# Reshaping a minibinder for a pentatricopeptide repeat protein

Target, a putative pentatricopeptide repeat protein from Asteroideae, or possibly one domain of it: MVFHKGIPPNVITYSSLIHGLCNLCRWDEVSKLLKEMEDLRISPSLRTFNILADAFCKEGMVDEARAVIDIMVERGEVPDIVTYSSLIDGYCLRGEMTKARALFDSLTSKGLVPNVVTYSSLLNGYCKSFKVEEAMHLFHEITRKGLKPSFITYNTMLQGLFRVGRCGEAEKLFDEMRAHGQATYQMNAPIE

Starting design, a minibinder of 64 residues: MTLEEVREEFEEFKEEYPEELKTPSGRKVYNLKKDMLDSFDEDSSEEQIRVFGRISLLRFLLKN

Here is the predicted structure of the unmutated complex.
């Protein structure tokens, strides 16, 4: 039962509950809420679909996330940059960097503009896959496209360079970070 | 959830969602569930079977 004192739940209520339960990995309860929404004829919103797709992507279940997106599209919802950023993260988690890059490259044809978060997702994937040259190329592309790398973007790239022993390049990048007045002294903090 | 319960859930899904399974997304959900179920054997862990439960939630998105 989800009703109190005649205030019916709506899609916002269900989406918030589903989001919390996904973060707690309580999948049985997510299923129960989705069934309840179906019984009450409460249609999932774009946010609902994005939450579910992201939850699957965080588990590396990219095919299941794509099924969520297919359902979303069939219902007339339009995937946005949040949708595809989750999917890119999913491919990166599975080590499928070719697919992650292809999806990233396709965003413009979908009428979407990658943002710093989108770039950082792909960058992190390259670094974790030890593809440091691809990561460096992508990092420089951020500035070339008129975006500003965040402190997280810098730290991701620095971690990648140190991990493969390219310490001289890491020192140069760290100097660039300091010159821009960023939180440069956090370089030695654990990245988690 | 046991392997037998998973198999029963799949048969119920097929019976309860006949029109939805004719759609492209419905066929994808069917194939995801079937491929996972076909991968199970006597040695399948409770964790692997629990993953099927995650895929099973997709059935509730097919109906409005």
């Amino acid at each position: 039962m989800v009703f109190h004192k005649g205030i019916p739940p709506n899609v916002i209520t269900y989406s918030s509950l589903i989001h919390g339960l996904c973060n707690l990995c309580r999948w049985d309860e997510v299923s129960k809420l989705l069934k309840e929404m179906e019984d009450l004829r409460i249609s999932p919103s774009l946010r609902t679909f994005n939450i579910l797709a992201d939850a699957f992507c965080k588990e590396g279940m990219v095919d299941e996330a794509r099924a969520v997106i297919d359902i979303m599209v069939e219902r007339g919802e339009v995937p946005d940059i949040v949708t595809y950023s989750s999917l890119i993260d999913g491919y990166c988690l599975r080590g499928e960097m070719t697919k992650a890059r292809a999806l990233f490259d396709s965003l413009t044809s979908k009428g979407l503009v990658p943002n710093v978060v989108t770039y950082s997702s792909l960058l992190n994937g390259y670094c974790k896959s030890f593809k440091v040259e691809e990561a460096m190329h992508l990092f420089h592309e951020i500035t070339r496209k008129g975006l500003k790398p965040s402190f997280i973007t810098y730290n991701t790239m620095l971690q990648g360079l140190f991990r493969v022993g390219r310490c001289g390049e890491a020192e140069k990048l760290f100097d660039e970070m300091r010159a821009h007045g960023q939180a440069t002294y956090q370089m030695n903090a654990p990245i988690e | 959830m046991t392997l037998e319960e998973v198999r029963e859930e799949f048969e119920e899904f097929k019976e309860e969602y006949p029109e939805e399974l004719k759609t492209p997304s419905g066929r994808k959900v069917y194939n995801l569930k079937k491929d996972m179920l076909d991968s199970f054997d006597e040695d399948s862990s409770e964790e692997q079977i629990r993953v099927f439960g995650r895929i099973s939630l997709l059935r509730f998105l097919l109906k409005n």

The site on the target was mostly helical. Its hydrophobic patch included Trp27, Leu34, Phe49, Leu52, Phe56, Val68 and Ile71, bordered by Arg75 and the acidic Glu38, Glu59, Asp63, Glu64, Asp70 and Glu74. The binder laid helix 4 across the patch, while helix 3 followed the stretch from Asp63 to Glu74.

All structures, and all verdicts on whether binding rose, fell or held, were computed rather than measured. Each candidate added one substitution to the running best, initially the starting design, and only improvements were carried forward.

## 1. P24N

Binder Pro24, in helix 3, only grazed target Glu74. The predicted effect of P24N on binding was strongly detrimental. The candidate could not be placed reliably on the target, a result that so faint a contact did not explain.

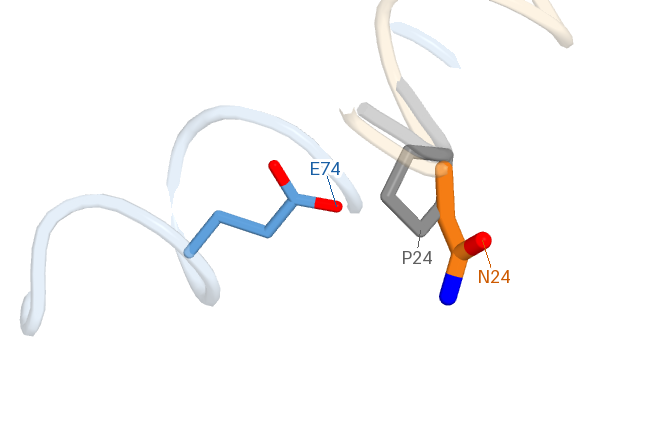
P24N beside target Glu74, with the old side chain in gray, the new one in orange and the target in blue. Each close-up shows one of several predicted models, with close polar atoms joined by dashes; some don't hold up in repeat predictions, and the text doesn't count them.

## 2. K63S

Binder Lys63, in helix 4, lay against target Glu38, and its backbone hydrogen-bonded to target Arg75. When K63S was modeled, the complex was greatly destabilized. No dependable binding mode emerged, perhaps because serine lacked the reach and positive charge that suited an acidic neighbor.

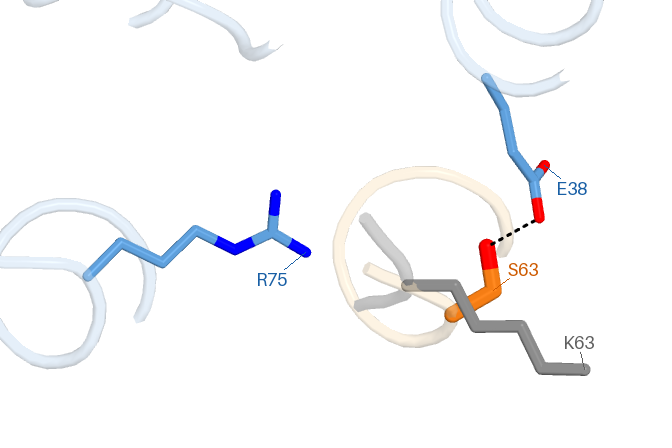
K63S with target Glu38 and Arg75.

## 3. T23N

Binder Thr23, in the loop before helix 3, made marginal contact with target Glu74. Introducing T23N gave much looser predicted binding. The binder's placement became uncertain. Threonine often caps the start of a helix, so the cause may have lain in the binder's own shape.

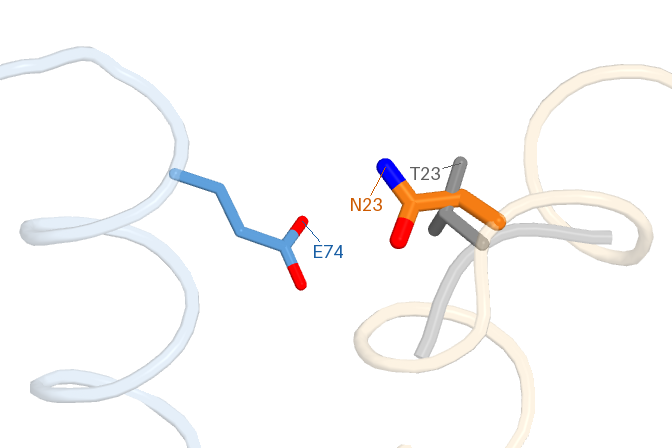
T23N overlaid on the earlier design's pose, near target Glu74.

## 4. L61M

Binder Leu61, in helix 4, nestled among target Phe49, Leu52, Val68 and Ile71, with a backbone hydrogen bond to Arg75. Once L61M was made, the modeled interaction was severely undermined, leaving no trustworthy arrangement. Methionine is also hydrophobic, so this pocket probably depended on the compact, branched shape of leucine.

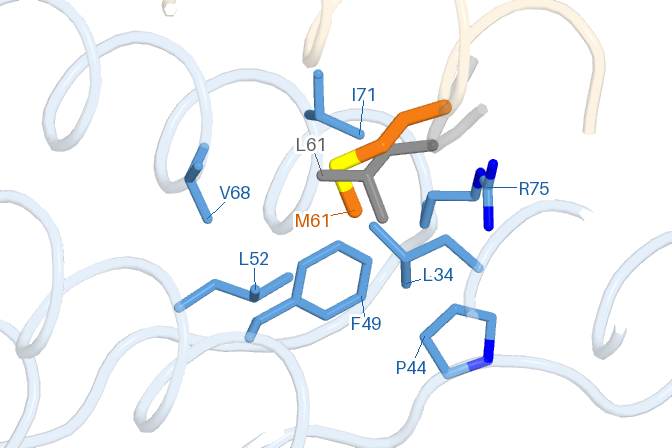
L61M among target Phe49, Leu52, Val68, Ile71 and their neighbors.

## 5. L62G

Binder Leu62, in helix 4, rested on target Ile71. Predicted binding by the L62G variant trailed far behind that of the running best, and no convincing complex was found. Glycine has no side chain to cover Ile71 and tends to loosen helices; either could have contributed.

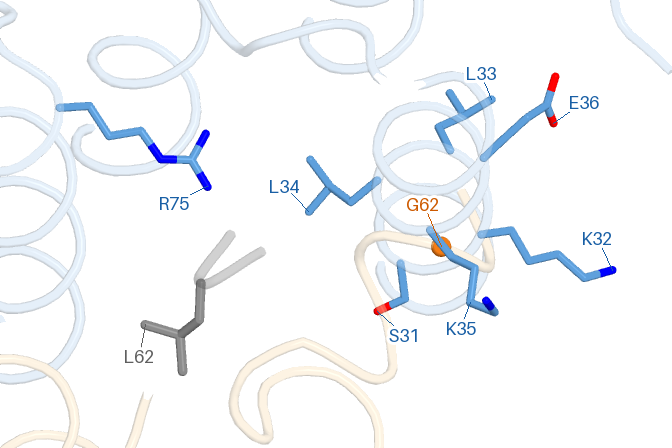
L62G overlaid on the earlier design's pose, with target Ser31 through Glu36 and Arg75.

## 6. I55L

Binder Ile55, in helix 4, leaned against target Glu64. The computed outcome for I55L was a gain, and this candidate became the running best. Leu55 touched the same glutamate, so the contacts offered no explanation. Leucine branches farther from the backbone than isoleucine and may have sat more comfortably in the helix.

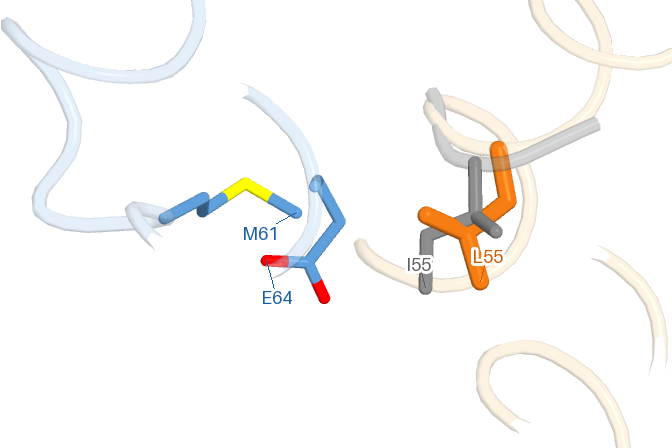
I55L with target Met61 and Glu64.

## 7. L32F

Binder Leu32, in helix 3, contacted target Asp63 and Glu64. The effect of L32F on modeled binding was highly unfavorable. Phe32 kept both partners and reached target Ala67, but binder Ser25 and Lys28 lost their packing against target Asp70. The larger ring may have nudged helix 3 out of position.

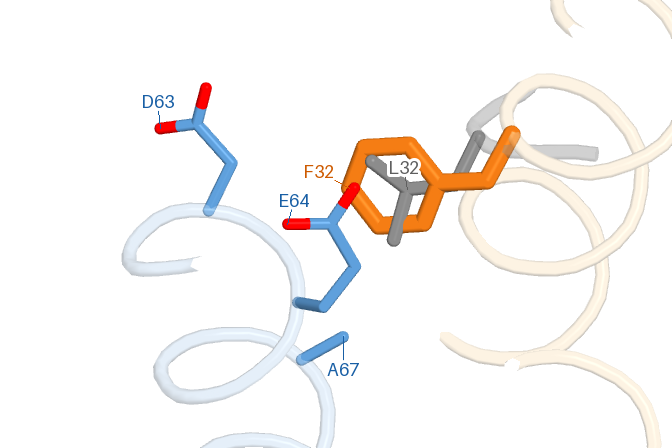
L32F with target Asp63, Glu64 and Ala67.

## 8. L62Y

In the running best, binder Leu62 touched target Ile71 and hydrogen-bonded through its backbone to Arg75. When L62Y was modeled, the complex was sharply destabilized and its geometry became unreliable. Taken with the glycine result, this suggested a need for a medium-sized nonpolar side chain, with tyrosine probably too bulky.

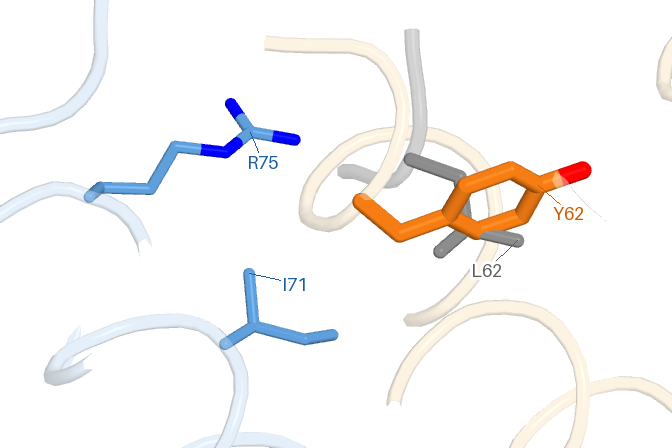
L62Y with target Ile71 and Arg75.

## 9. L57A

Binder Leu57, in helix 4, pressed against target Trp27, Ser31, Leu34 and Phe56, with a backbone hydrogen bond to Ser31. Introducing L57A gave much tighter predicted binding, and it joined I55L in the running best.

Ala57 touched target Leu52 and Phe56. Elsewhere, binder Arg50 gained a salt bridge to target Asp28, binder Ser56 a hydrogen bond to target Ser31, and binder Leu58 contact with target Glu64. Binder Phe60 let go of target Ser31 and Lys35, and binder Leu61 of target Leu34. Leucine may have acted as a wedge, whereas a small, helix-friendly alanine let the helix settle differently.

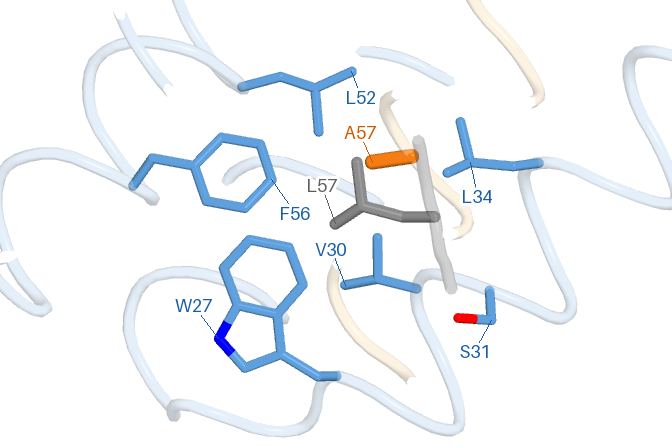
L57A with target Trp27, Val30, Ser31, Leu34, Leu52 and Phe56.

## 10. T23A

Binder Thr23 still only brushed target Glu74. Once T23A was made, the computed interaction was badly undermined, with no credible placement of the binder. Since neither asparagine nor alanine had served, the loop may have relied on threonine's combination of a hydroxyl and a branch.

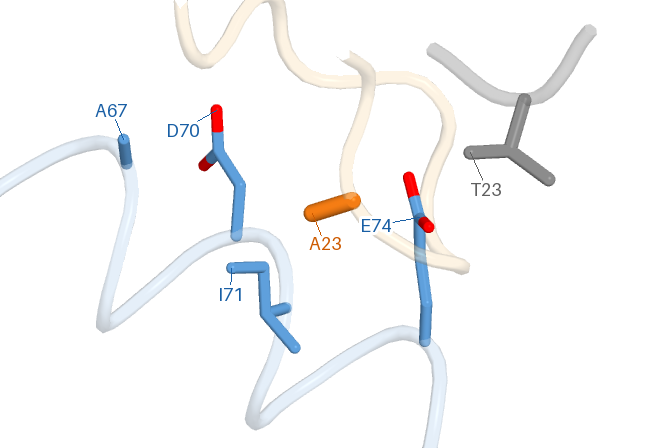
T23A overlaid on the earlier design's pose, with target Ala67, Asp70, Ile71 and Glu74.

## 11. P24N

Binder Pro24 skimmed target Glu74, now in a design carrying I55L and L57A. Predicted binding by the P24N variant resembled that of the running best, so proline stayed. Asn24 made the same faint contact. The improved interface may have absorbed a change that the starting design could not, a reminder that a substitution's effect can depend on its background.

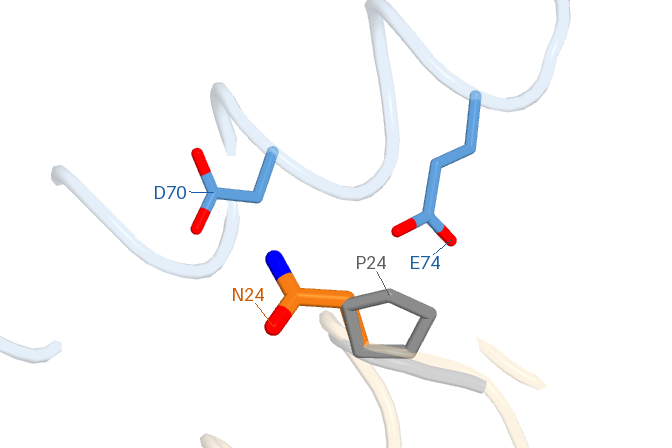
P24N with target Asp70 and Glu74.

## 12. L62E

Binder Leu62 still covered target Ile71, its backbone bonded to Arg75. The predicted outcome for L62E was a large loss. Glu62 reached Ile71 but lacked the hydrogen bond, and the salt bridge from binder Arg50 to target Asp28 also disappeared. A carboxylate was presumably a poor partner for isoleucine, especially on so acidic a surface.

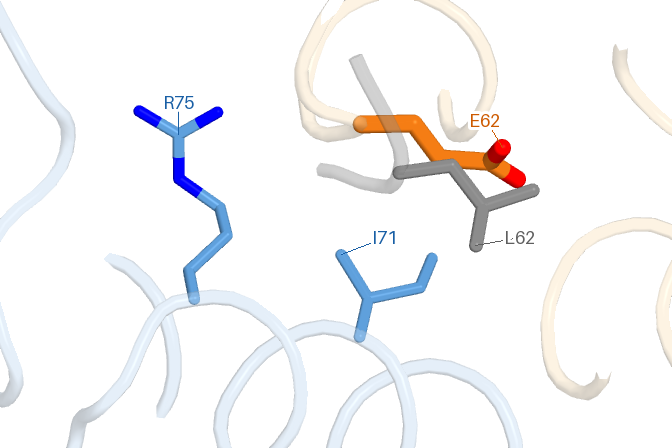
L62E with target Ile71 and Arg75.

## 13. M36L

Binder Met36, in helix 3, lightly touched target Met61 and Glu64. The computed effect of M36L on binding was neutral, and it was not kept. Leu36 had no persistent contact with the target, suggesting that this peripheral position contributed little.

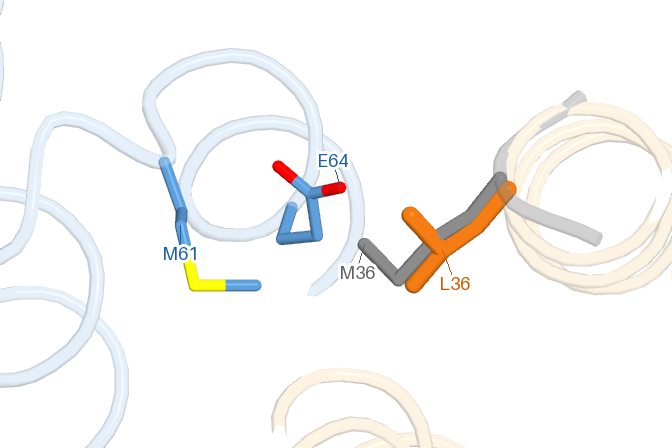
M36L with target Met61 and Glu64.

## 14. K28F

Binder Lys28, in helix 3, lay against target Ala67 and formed a salt bridge with Asp70, though it also sat near the positive Arg66. When K28F was modeled, the complex was heavily destabilized. Phe28 contacted target Asp63, Arg66 and Ala67 but could not pair with Asp70, and binder Arg50 and Ser56 lost their polar links. Lysine's salt bridge apparently outweighed any repulsion.

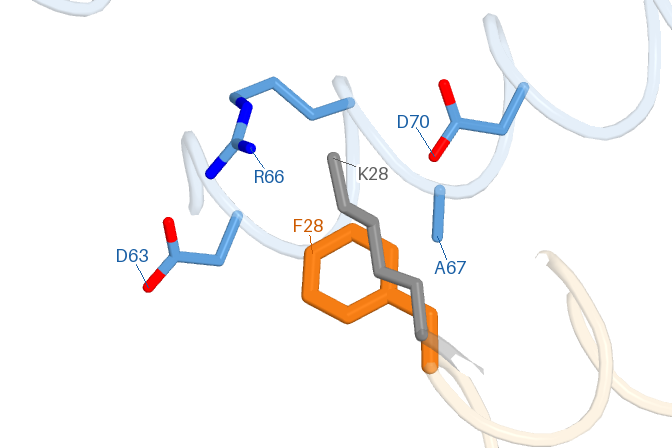
K28F with target Asp63, Arg66, Ala67 and Asp70.

## 15. L58I

Binder Leu58, in helix 4, fitted among target Phe56, Glu64, Ala67 and Val68. Introducing L58I gave far looser predicted binding. Ile58 retained only Phe56 and Val68, and binder Arg54 lost contact with target Met61. Moving the branch toward the backbone probably left part of this space unfilled.

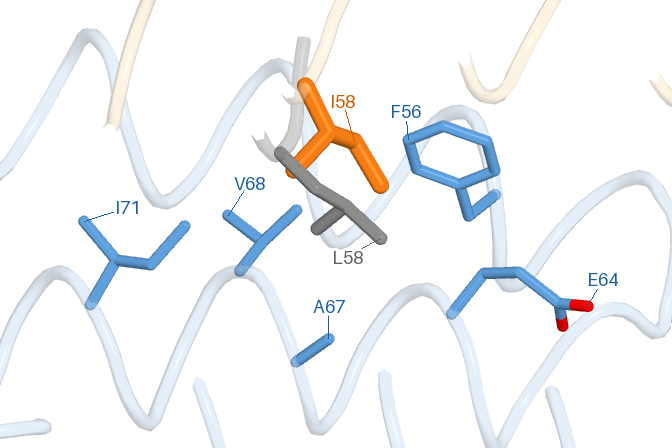
L58I with target Phe56, Glu64, Ala67, Val68 and Ile71.

## 16. L55I

Binder Leu55 rested on target Glu64, and L55I restored the starting residue. Once it was made, the modeled interaction was weakened. Ile55 still touched Glu64, but binder Ala57 shifted from target Leu52 to Trp27 and Ser31, and the polar links of binder Arg50 and Ser56 vanished. Leucine had now been favored in two backgrounds, plausibly for its fit within the helix.

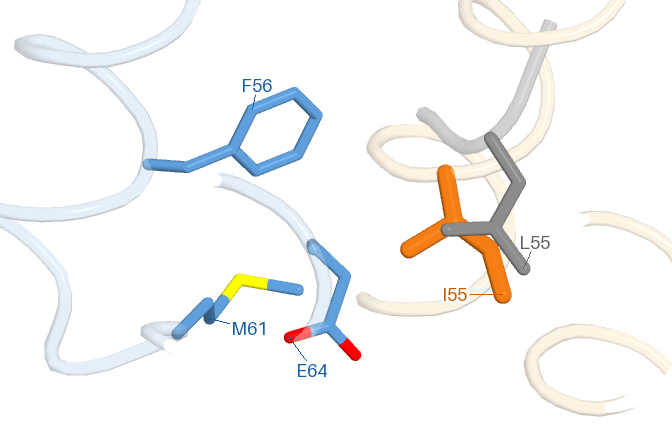
L55I with target Phe56, Met61 and Glu64.

## 17. N64L

Asn64, the binder's terminal residue, touched target Glu38 and hydrogen-bonded through its backbone to Arg75. Predicted binding by the N64L variant was much like that of the running best, which stayed unchanged. Leu64 spread over target Leu34, Met37, Glu38 and Pro44. That added packing may have offset the loss of the Arg75 bond and of the polar links from binder Arg50 and Ser56.

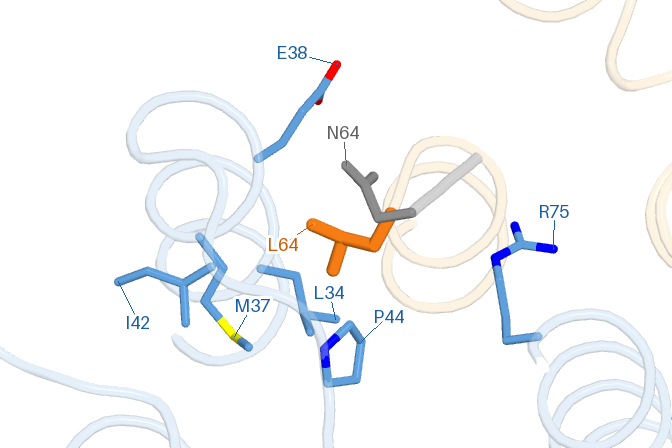
N64L with target Leu34, Met37, Glu38, Ile42, Pro44 and Arg75.

## 18. N64A

Binder Asn64, contacting target Glu38 and Arg75, was next replaced by alanine. Against the running best, the computed outcome for N64A was a loss. Ala64 kept the Arg75 bond and traded Glu38 for target Pro44. Binder Arg50 and Ser56 again lost their links, and alanine probably offered too little surface to compensate as leucine had.

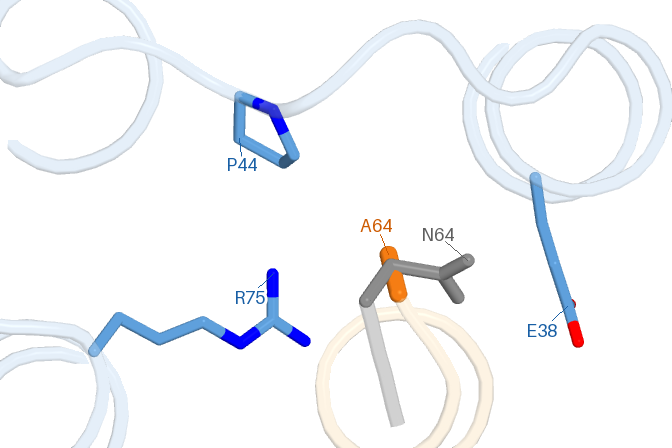
N64A with target Glu38, Pro44 and Arg75.

## The resulting design

The overall best carried I55L and L57A. It was predicted to bind far better than the starting design, and its interface was modeled with confidence.

Final sequence: MTLEEVREEFEEFKEEYPEELKTPSGRKVYNLKKDMLDSFDEDSSEEQIRVFGRLSALRFLLKN

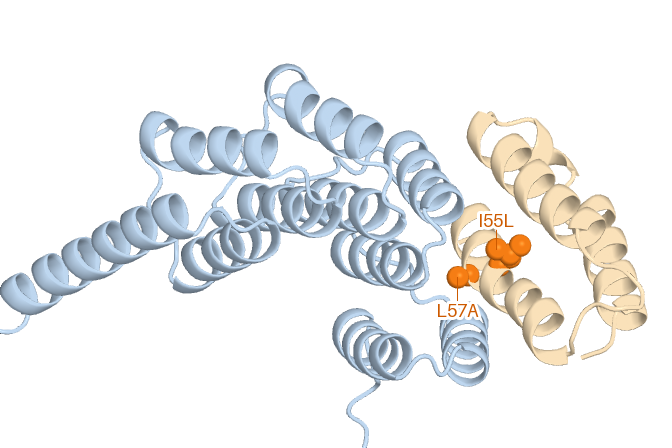
The final complex, with the target in pale blue, the binder in pale orange and the I55L and L57A side chains as orange spheres.

## What this target wants from a binder

The predictions favored a closely fitted hydrophobic face on binder helix 4. Leu58 covered target Phe56 and Val68, Leu61 filled the pocket around target Phe49 and Leu52, Leu62 covered target Ile71, and Phe60 lay over target Leu34 and Met37. Binder position 57 did better with a small alanine, and position 55 with leucine than with isoleucine.

Around that core, the favored design paired binder Lys28, Arg50 and Arg54 with target Asp70, Asp28 and Glu59, respectively, although one candidate lost the Arg50 pair at no net cost. Hydrogen bonds joined binder Ser25 to target Glu74, binder Ser56 to target Ser31, and the backbone near the binder's end to target Arg75. Binder positions 36 and 64 tolerated leucine, while position 24 accepted asparagine only in the improved background.

The predictions argued against aromatic replacements at binder positions 28, 32 and 62, against glycine or glutamate at 62 and alanine at 64, and against the tested replacements of Thr23 and Lys63. Even conservative swaps at Leu58 and Leu61 were costly, suggesting that this patch needs the matching side-chain shape as well as hydrophobicity.